# Tuning a nanobody against an antibiotic biosynthesis monooxygenase

The target is an antibiotic biosynthesis monooxygenase from unclassified Gammaproteobacteria: MTVVLEGYIRVPPNEIKTLRYKLQAHIEQTLDEESCLAFEVTQDDHDPGVFHVFEKFVDEEAFNAHQARIKVSEWGAVSKNVIRFYCKRREA

The starting nanobody, numbered sequentially along its chain: QVQLVESGGGSVQAGGSLRLSCAASGSTSSISVMGWFRQAPGKEREGVAALAISKGFTYYADSVKGRFTVSLDNAKNTVYLQMNSLKPEDTALYYCAAQPDDDDETIFDPDDAYWGQGTQVTVSA

Structure prediction before any mutation:
Amino acid sequence: MTVVLEGYIRVPPNEIKTLRYKLQAHIEQTLDEESCLAFEVTQDDHDPGVFHVFEKFVDEEAFNAHQARIKVSEWGAVSKNVIRFYCKRREA
Amino acid sequence: QVQLVESGGGSVQAGGSLRLSCAASGSTSSISVMGWFRQAPGKEREGVAALAISKGFTYYADSVKGRFTVSLDNAKNTVYLQMNSLKPEDTALYYCAAQPDDDDETIFDPDDAYWGQGTQVTVSA
């Protein structure tokens, strides 16, 4: 069962410039994970602080490992004021 | 314990609108996210829209963005799904779901949620 997350993040207005660069590094690092099948992030056309996110992992264990890695990563440290809203689902 | 009761389903022609309601009762103070899912015959259940209750943030599936709006009436513990510009592809059994507090508030996981019985939406060409 693959795990899919779909949703968005909201970056505080005063952090947008800095976090865009950190987010790009986070995307590249996540795509280097063999268990990550997709990791897509798109800035909203109308609200520059909103980024739409689609993530796909091979299974629940891969997803949980990714979440644990984020907690100790640079992205995790600098993004603690970022608001996240995802819907999780499982696909065959 | 949380009980969810959906209403507002029905039949409509393509291009029409419907408004679904989901009334929550019971231990509602423990709910962090409410959402709408749908399942068409022979298809997997898919997420449609969700709302984080305390922060008011919303999520929409790409297939419904710009057409559907989720909202909350805190006074009635009721979440709504306004469905505009309906298409035959929107035909499905629509379920309300509620996520308990003891999960990560930023991720809605339907396997941990409370579920309603569903309300049928049928869109004819």

All structures here, and every verdict on whether a change strengthens, weakens or preserves binding, come from computation rather than measurement.

## 1. What does F108Y do in the nanobody's CDR3?

Predicted affinity decreases sharply. In the parent (the best design so far, here the starting one), F108 makes backbone hydrogen bonds with target strand residues Y86 and K88 and rests against C87. The mutant cannot be placed reliably, so we can only infer that this spot tolerates an added hydroxyl poorly.

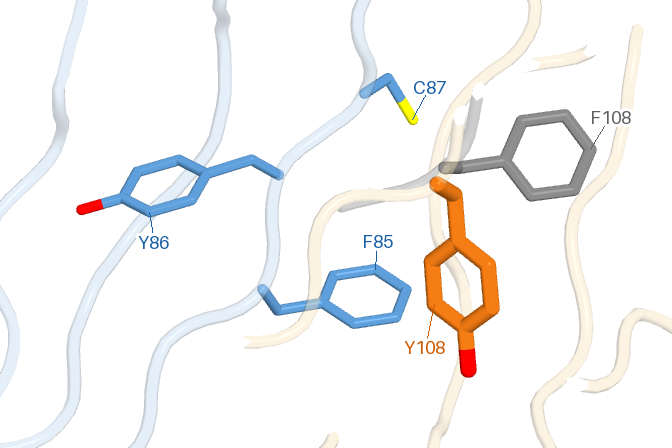
F108Y near target F85, Y86 and C87, with the old side chain gray, the new one orange and the target's residues blue. Each close-up shows one of several predicted models, with close polar atoms joined by dashes; the discussion ignores those that don't recur across predictions.

## 2. How does F108Y+D109Y+D111E fare?

It is expected to hurt badly, and its placement is uncertain. The parent's D109 forms salt bridges with target K88 and R90, and its D111 with R90. Tyrosine removes a charge and glutamate lengthens a side chain, but F108Y alone could explain the result.

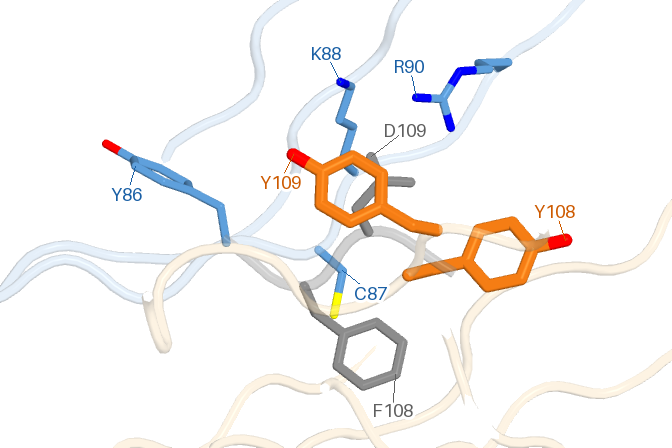
F108Y and D109Y laid onto the parent's pose, near target Y86, C87, K88 and R90.

## 3. What about F57S+Y59R+I107L, spanning CDR2 and CDR3?

Predicted affinity decreases. The parent's F57 lies against target I83 and F85, its Y59 against E6, G7, F85 and C87, and its I107 against Y86 and K88. Losing aromatic rings over this largely nonpolar patch may be costly, but the model is too uncertain to single out a change.

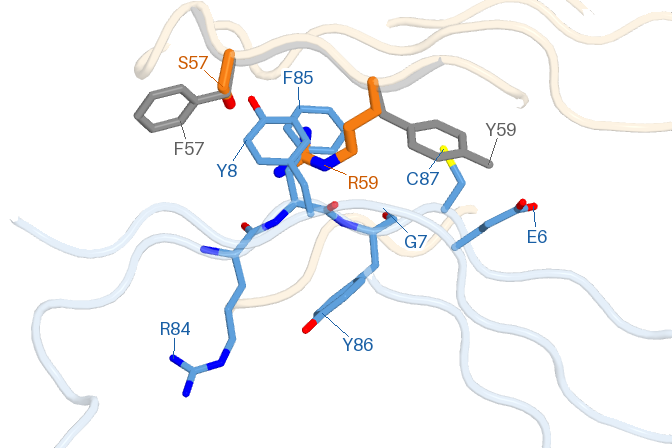
Y59R and F57S laid onto the parent's pose, near target E6 to Y8 and R84 to C87.

## 4. What follows from K55Y+D104Y+T106I?

This mutant is expected to help, and it becomes the parent. In CDR3, T106 touched target R84 and bonded to the Y86 backbone. I106 pairs its backbone with both and leans on F85, a good match for a nonpolar side chain. The new Y104 only grazes target R84, and position 55 in CDR2 has no lasting contact before or after. Isoleucine is a plausible contributor, though its effect is not isolated.

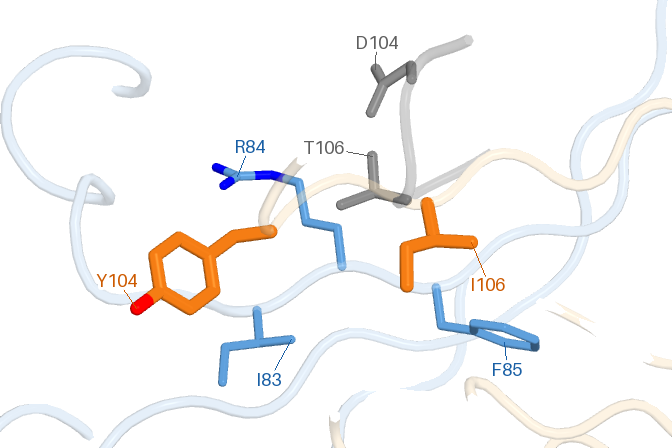
T106I and D104Y beside target I83, R84 and F85.

## 5. Does D103P, in CDR3, make a difference?

Predicted affinity increases greatly, and the proline is carried forward. Neither residue holds a contact with the target. Elsewhere, the nanobody's F57 gains contact with target F85 while its A50 loses it, and its E105 gives up a hydrogen bond to target Q67. These shifts hardly explain the gain. Proline restricts the backbone, so it may hold the loop in a shape suited to binding.

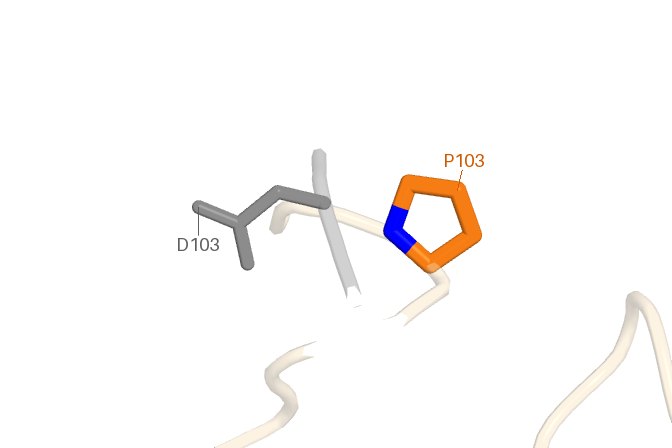
D103P, with no target residue close enough to draw.

## 6. What happens with D109G?

It is expected to hurt, so aspartate stays. Glycine only brushes target K88 and cannot form the salt bridges to K88 and R90, and the nanobody's D111 also loses packing against R90. Those attractions apparently outweigh any repulsion between D109 and the target's nearby E60.

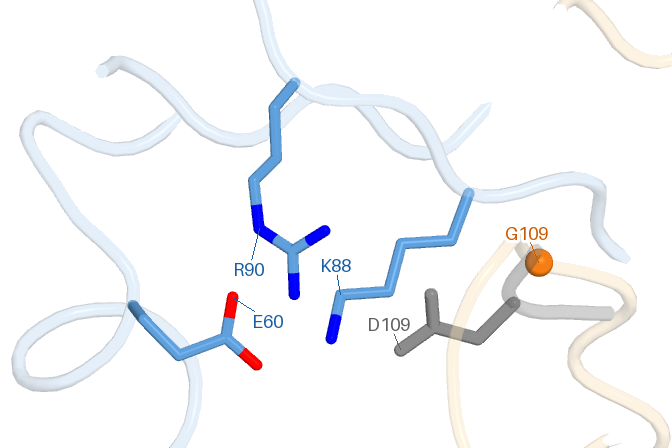
D109G among target E60, K88 and R90.

## 7. How does A52V play out in CDR2?

Predicted affinity decreases steeply. Valine touches target F85 as alanine did, but the whole nanobody shifts: its F57 leaves F85, and its Y59 loses both packing and a hydrogen bond with target E6. The branched side chain probably needs more room than F85 allows.

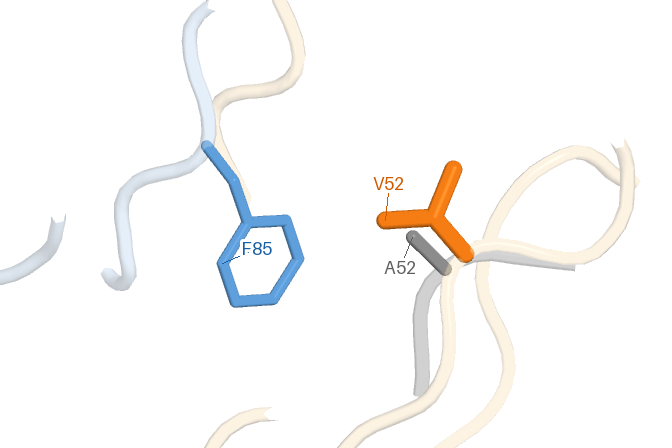
A52V next to target F85.

## 8. And Y59H, in the same loop?

This change is expected to help and joins the parent. Tyrosine hydrogen-bonded to target E6 and touched E6, F85 and C87, whereas histidine keeps only the packing against E6 and C87. The contacts do not explain the gain, though a smaller polar ring may fit more comfortably here.

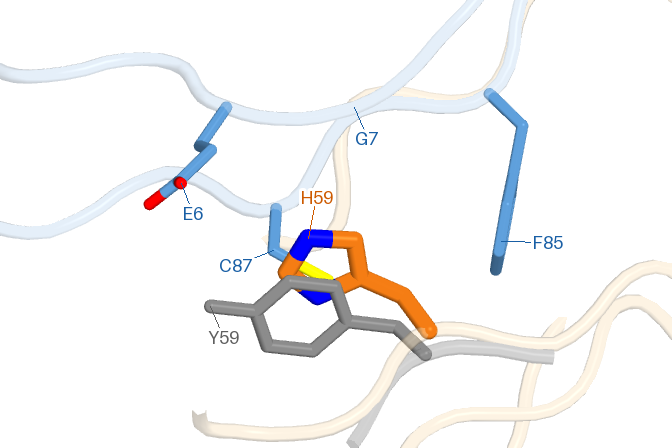
Y59H near target E6, G7, F85 and C87.

## 9. What is the effect of D109R?

Predicted affinity decreases a great deal. The salt bridges to target K88 and R90 vanish, and arginine puts a positive charge beside K88. The nanobody also loses D111's packing against R90 and E105's salt bridge to target R84. Together with the glycine mutant, this suggests that removing the negative charge is costly and reversing it more so.

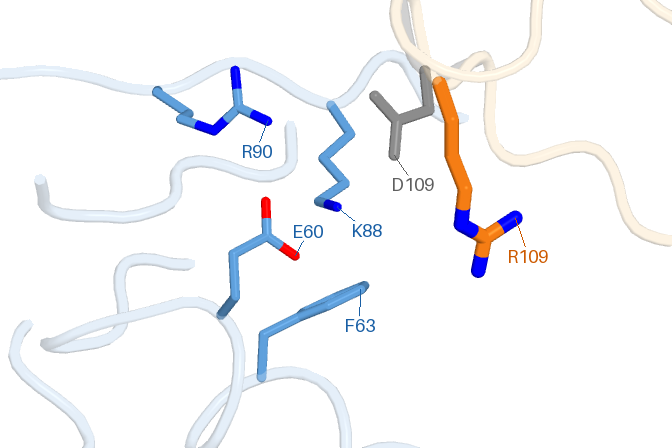
D109R near target E60, F63, K88 and R90.

## 10. Where does F57V+H59Y+F108Y lead?

It is expected to hurt severely, and no dependable binding arrangement emerges. The parent's F57 now spans target Y8, R10, I83 and F85, probably too broad a surface for valine. However, H59Y undoes a predicted gain and F108Y was damaging alone, so valine's share is unknown.

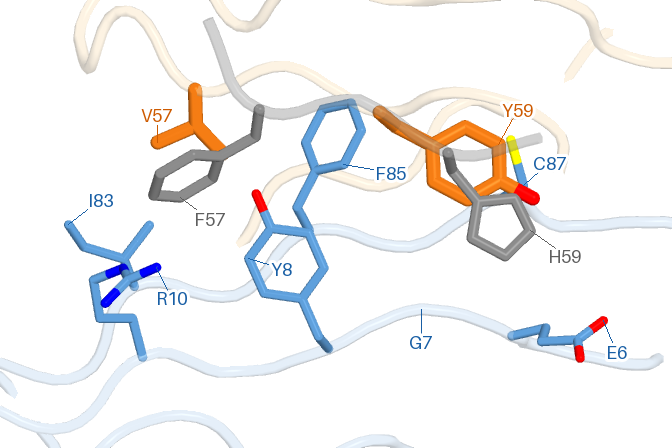
H59Y and F57V near target E6 to Y8, R10, I83, F85 and C87.

## 11. Does Y104E matter?

Predicted affinity holds about level, and the parent keeps tyrosine. Glutamate gives up the ring's contact with target I83 but preserves the backbone hydrogen bond to R84. The main chain seems to count for more here than the side chain.

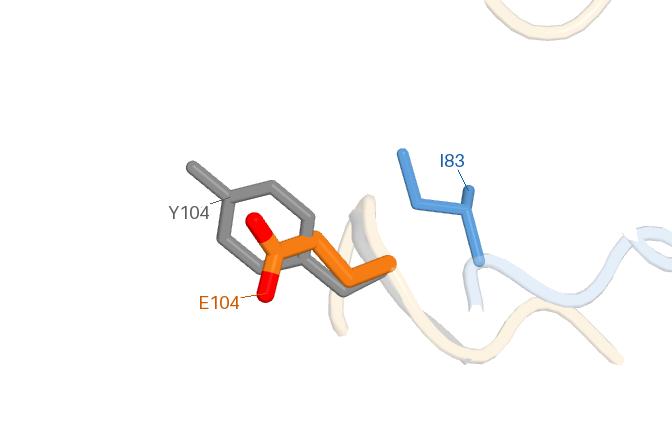
Y104E beside target I83.

## 12. What comes of D111M?

It is expected neither to help nor to hurt, and is not adopted. Methionine still lies along target R90, without aspartate's salt bridge. Unlike the charge at nanobody position 109, this one appears dispensable, at least when packing remains.

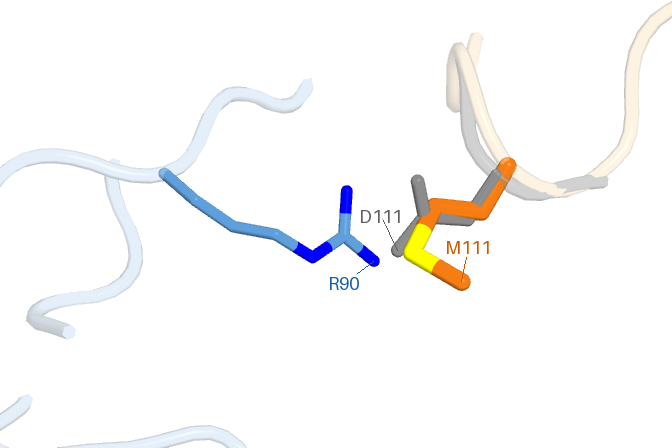
D111M beside target R90.

## 13. How is A50T received in CDR2?

Predicted affinity decreases. Alanine only skims target F85 and C87, while threonine presses against C87. Meanwhile the nanobody's E105 loses its salt bridge to target R84, and its I107 loses touch with L5. The added bulk may nudge CDR3 out of place.

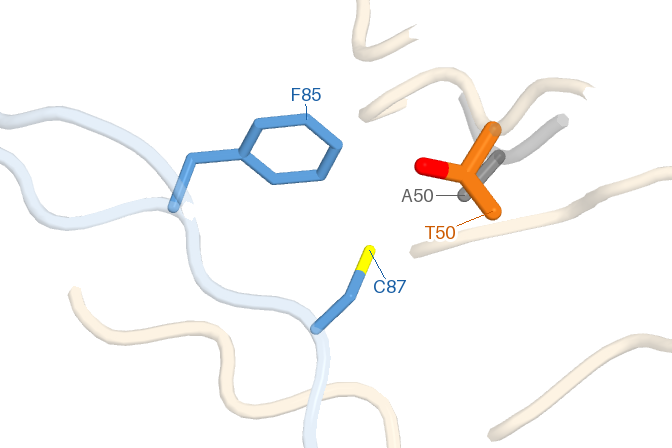
A50T near target F85 and C87.

## 14. What do we get from L51S+F108P+D111K?

The mutant is expected to hurt greatly, and its position on the target is unresolved. The parent's L51 makes only glancing contact with target F85. Proline at 108 lacks the amide hydrogen used in strand pairing, and lysine at 111 would bring like charge toward target R90. Both are plausible causes, but none of the changes is isolated.

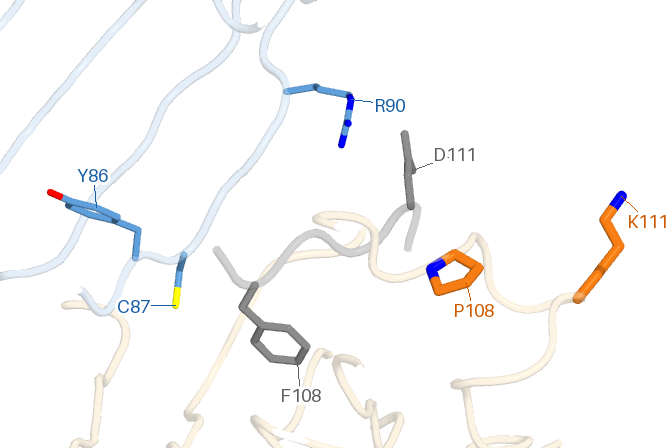
F108P and D111K laid onto the parent's pose, near target Y86, C87 and R90.

## 15. What does T58W do in CDR2?

Predicted affinity decreases markedly. Threonine's backbone hydrogen bond to target Y8 is lost, and tryptophan makes only faint contact with Y8 and F85. The nanobody's E105 also loses its bridge to target R84. The large ring likely keeps the loop from settling against Y8.

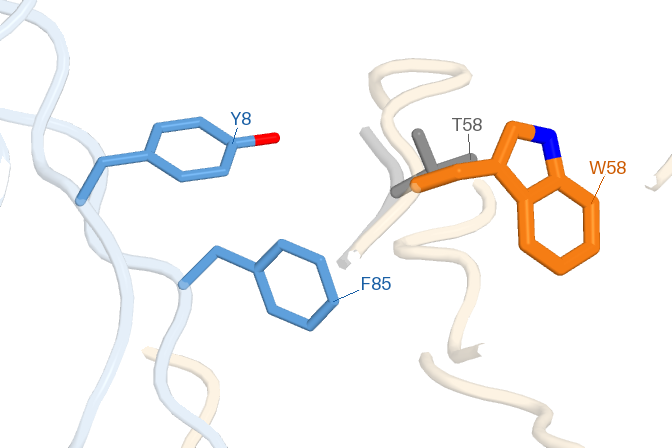
T58W near target Y8 and F85.

## 16. How does F57Y+T58S+F108Y turn out?

It is expected to hurt considerably. S58 keeps the backbone bond to target Y8, but Y57 holds only R10 and I83, letting go of Y8 and F85. The nanobody's H59, E105 and I107 also lose contacts. Y108 retains phenylalanine's contacts, so although its earlier showing makes it a suspect, any harm it does is not simply broken strand pairing.

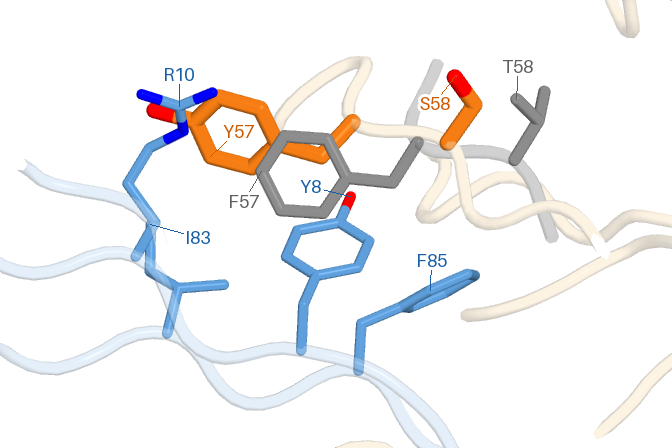
F57Y and T58S near target Y8, R10, I83 and F85.

## 17. What if Y55K+P103D+I106T restores the starting residues there?

Predicted affinity decreases substantially. K55 touches target I83 as tyrosine did, T106 keeps isoleucine's contacts with R84, F85 and Y86, and position 103 remains out of contact. The nanobody's Y104, however, loses its backbone bond to target R84. That fits the idea that proline shapes the loop, though the other reversions may contribute.

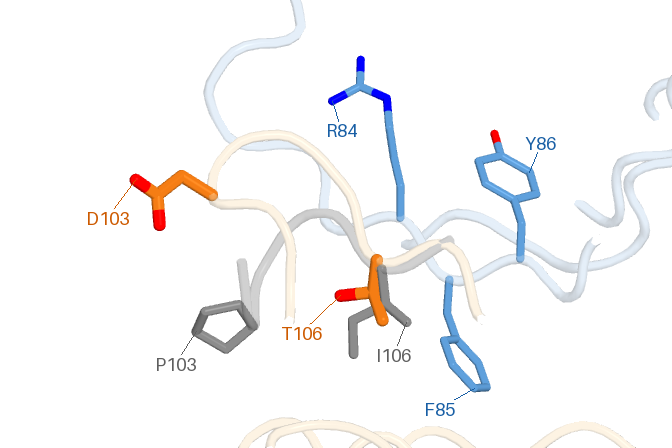
I106T and P103D with target R84, F85 and Y86.

## 18. What does F57Y do alone?

Predicted affinity is essentially unchanged, and phenylalanine stays. Tyrosine keeps target Y8, R10 and F85 and adds a hydrogen bond to R10, but loses I83, while the nanobody's I107 loses target L5. This points toward the other changes, or their combination with F57Y, as the trouble in mutant 16.

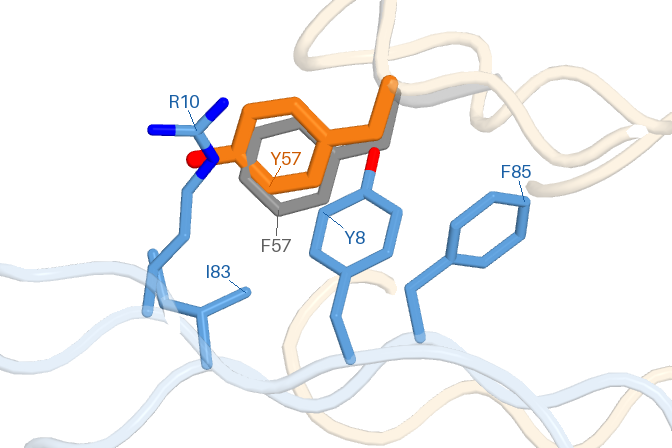
F57Y among target Y8, R10, I83 and F85.

## 19. And F57M?

It is expected to make little difference, so the parent stands. Methionine covers target Y8, R10, I83 and F85 just as phenylalanine does, although the nanobody's E105 loses its bridge to R84 and its I107 its contact with L5. A sizeable nonpolar side chain seems sufficient, aromatic or not.

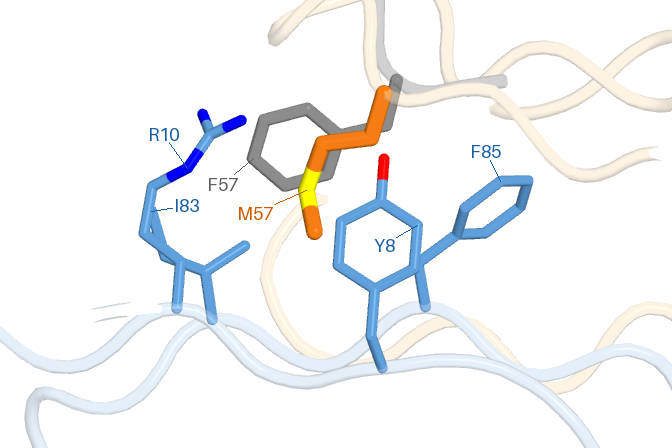
F57M among target Y8, R10, I83 and F85.

## What the predictions favor

The best design is mutant 8, which carries K55Y+Y59H+D103P+D104Y+T106I and has a confidently modelled interface and far higher predicted affinity than the start: QVQLVESGGGSVQAGGSLRLSCAASGSTSSISVMGWFRQAPGKEREGVAALAISYGFTHYADSVKGRFTVSLDNAKNTVYLQMNSLKPEDTALYYCAAQPDDPYEIIFDPDDAYWGQGTQVTVSA

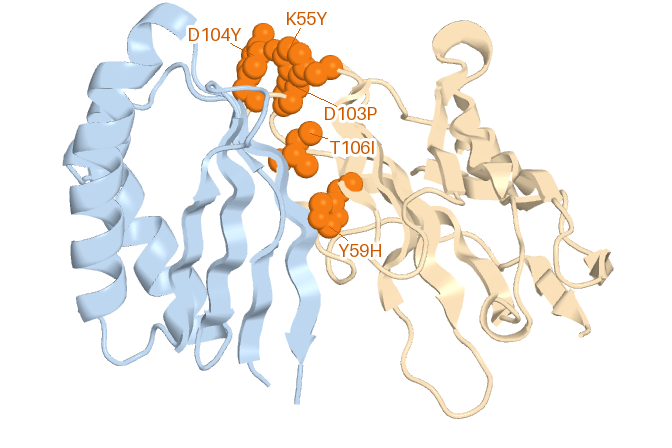
The final complex, with the target pale blue, the nanobody pale orange and the side chains that differ from the start as orange spheres.

The predictions favor a CDR3 that runs along the target's strand, with nanobody positions 104, 106 and 108 making backbone hydrogen bonds to R84, Y86 and K88. They favor proline at 103, probably for loop shape, phenylalanine at 108, and aspartate at 109 facing target K88 and R90. Isoleucine at 106 suits target F85 but was never tested alone. Positions 104 and 111 are more forgiving, accepting glutamate and methionine respectively.

Around target F85 and C87, the models prefer small alanines at nanobody positions 50 and 52, a large, mostly nonpolar residue at 57, and histidine over tyrosine at 59. Threonine at 58 preserves the backbone bond to target Y8. The changes to avoid are added bulk at 50, 52 or 58, tyrosine at 108, and removal or reversal of the negative charge at 109.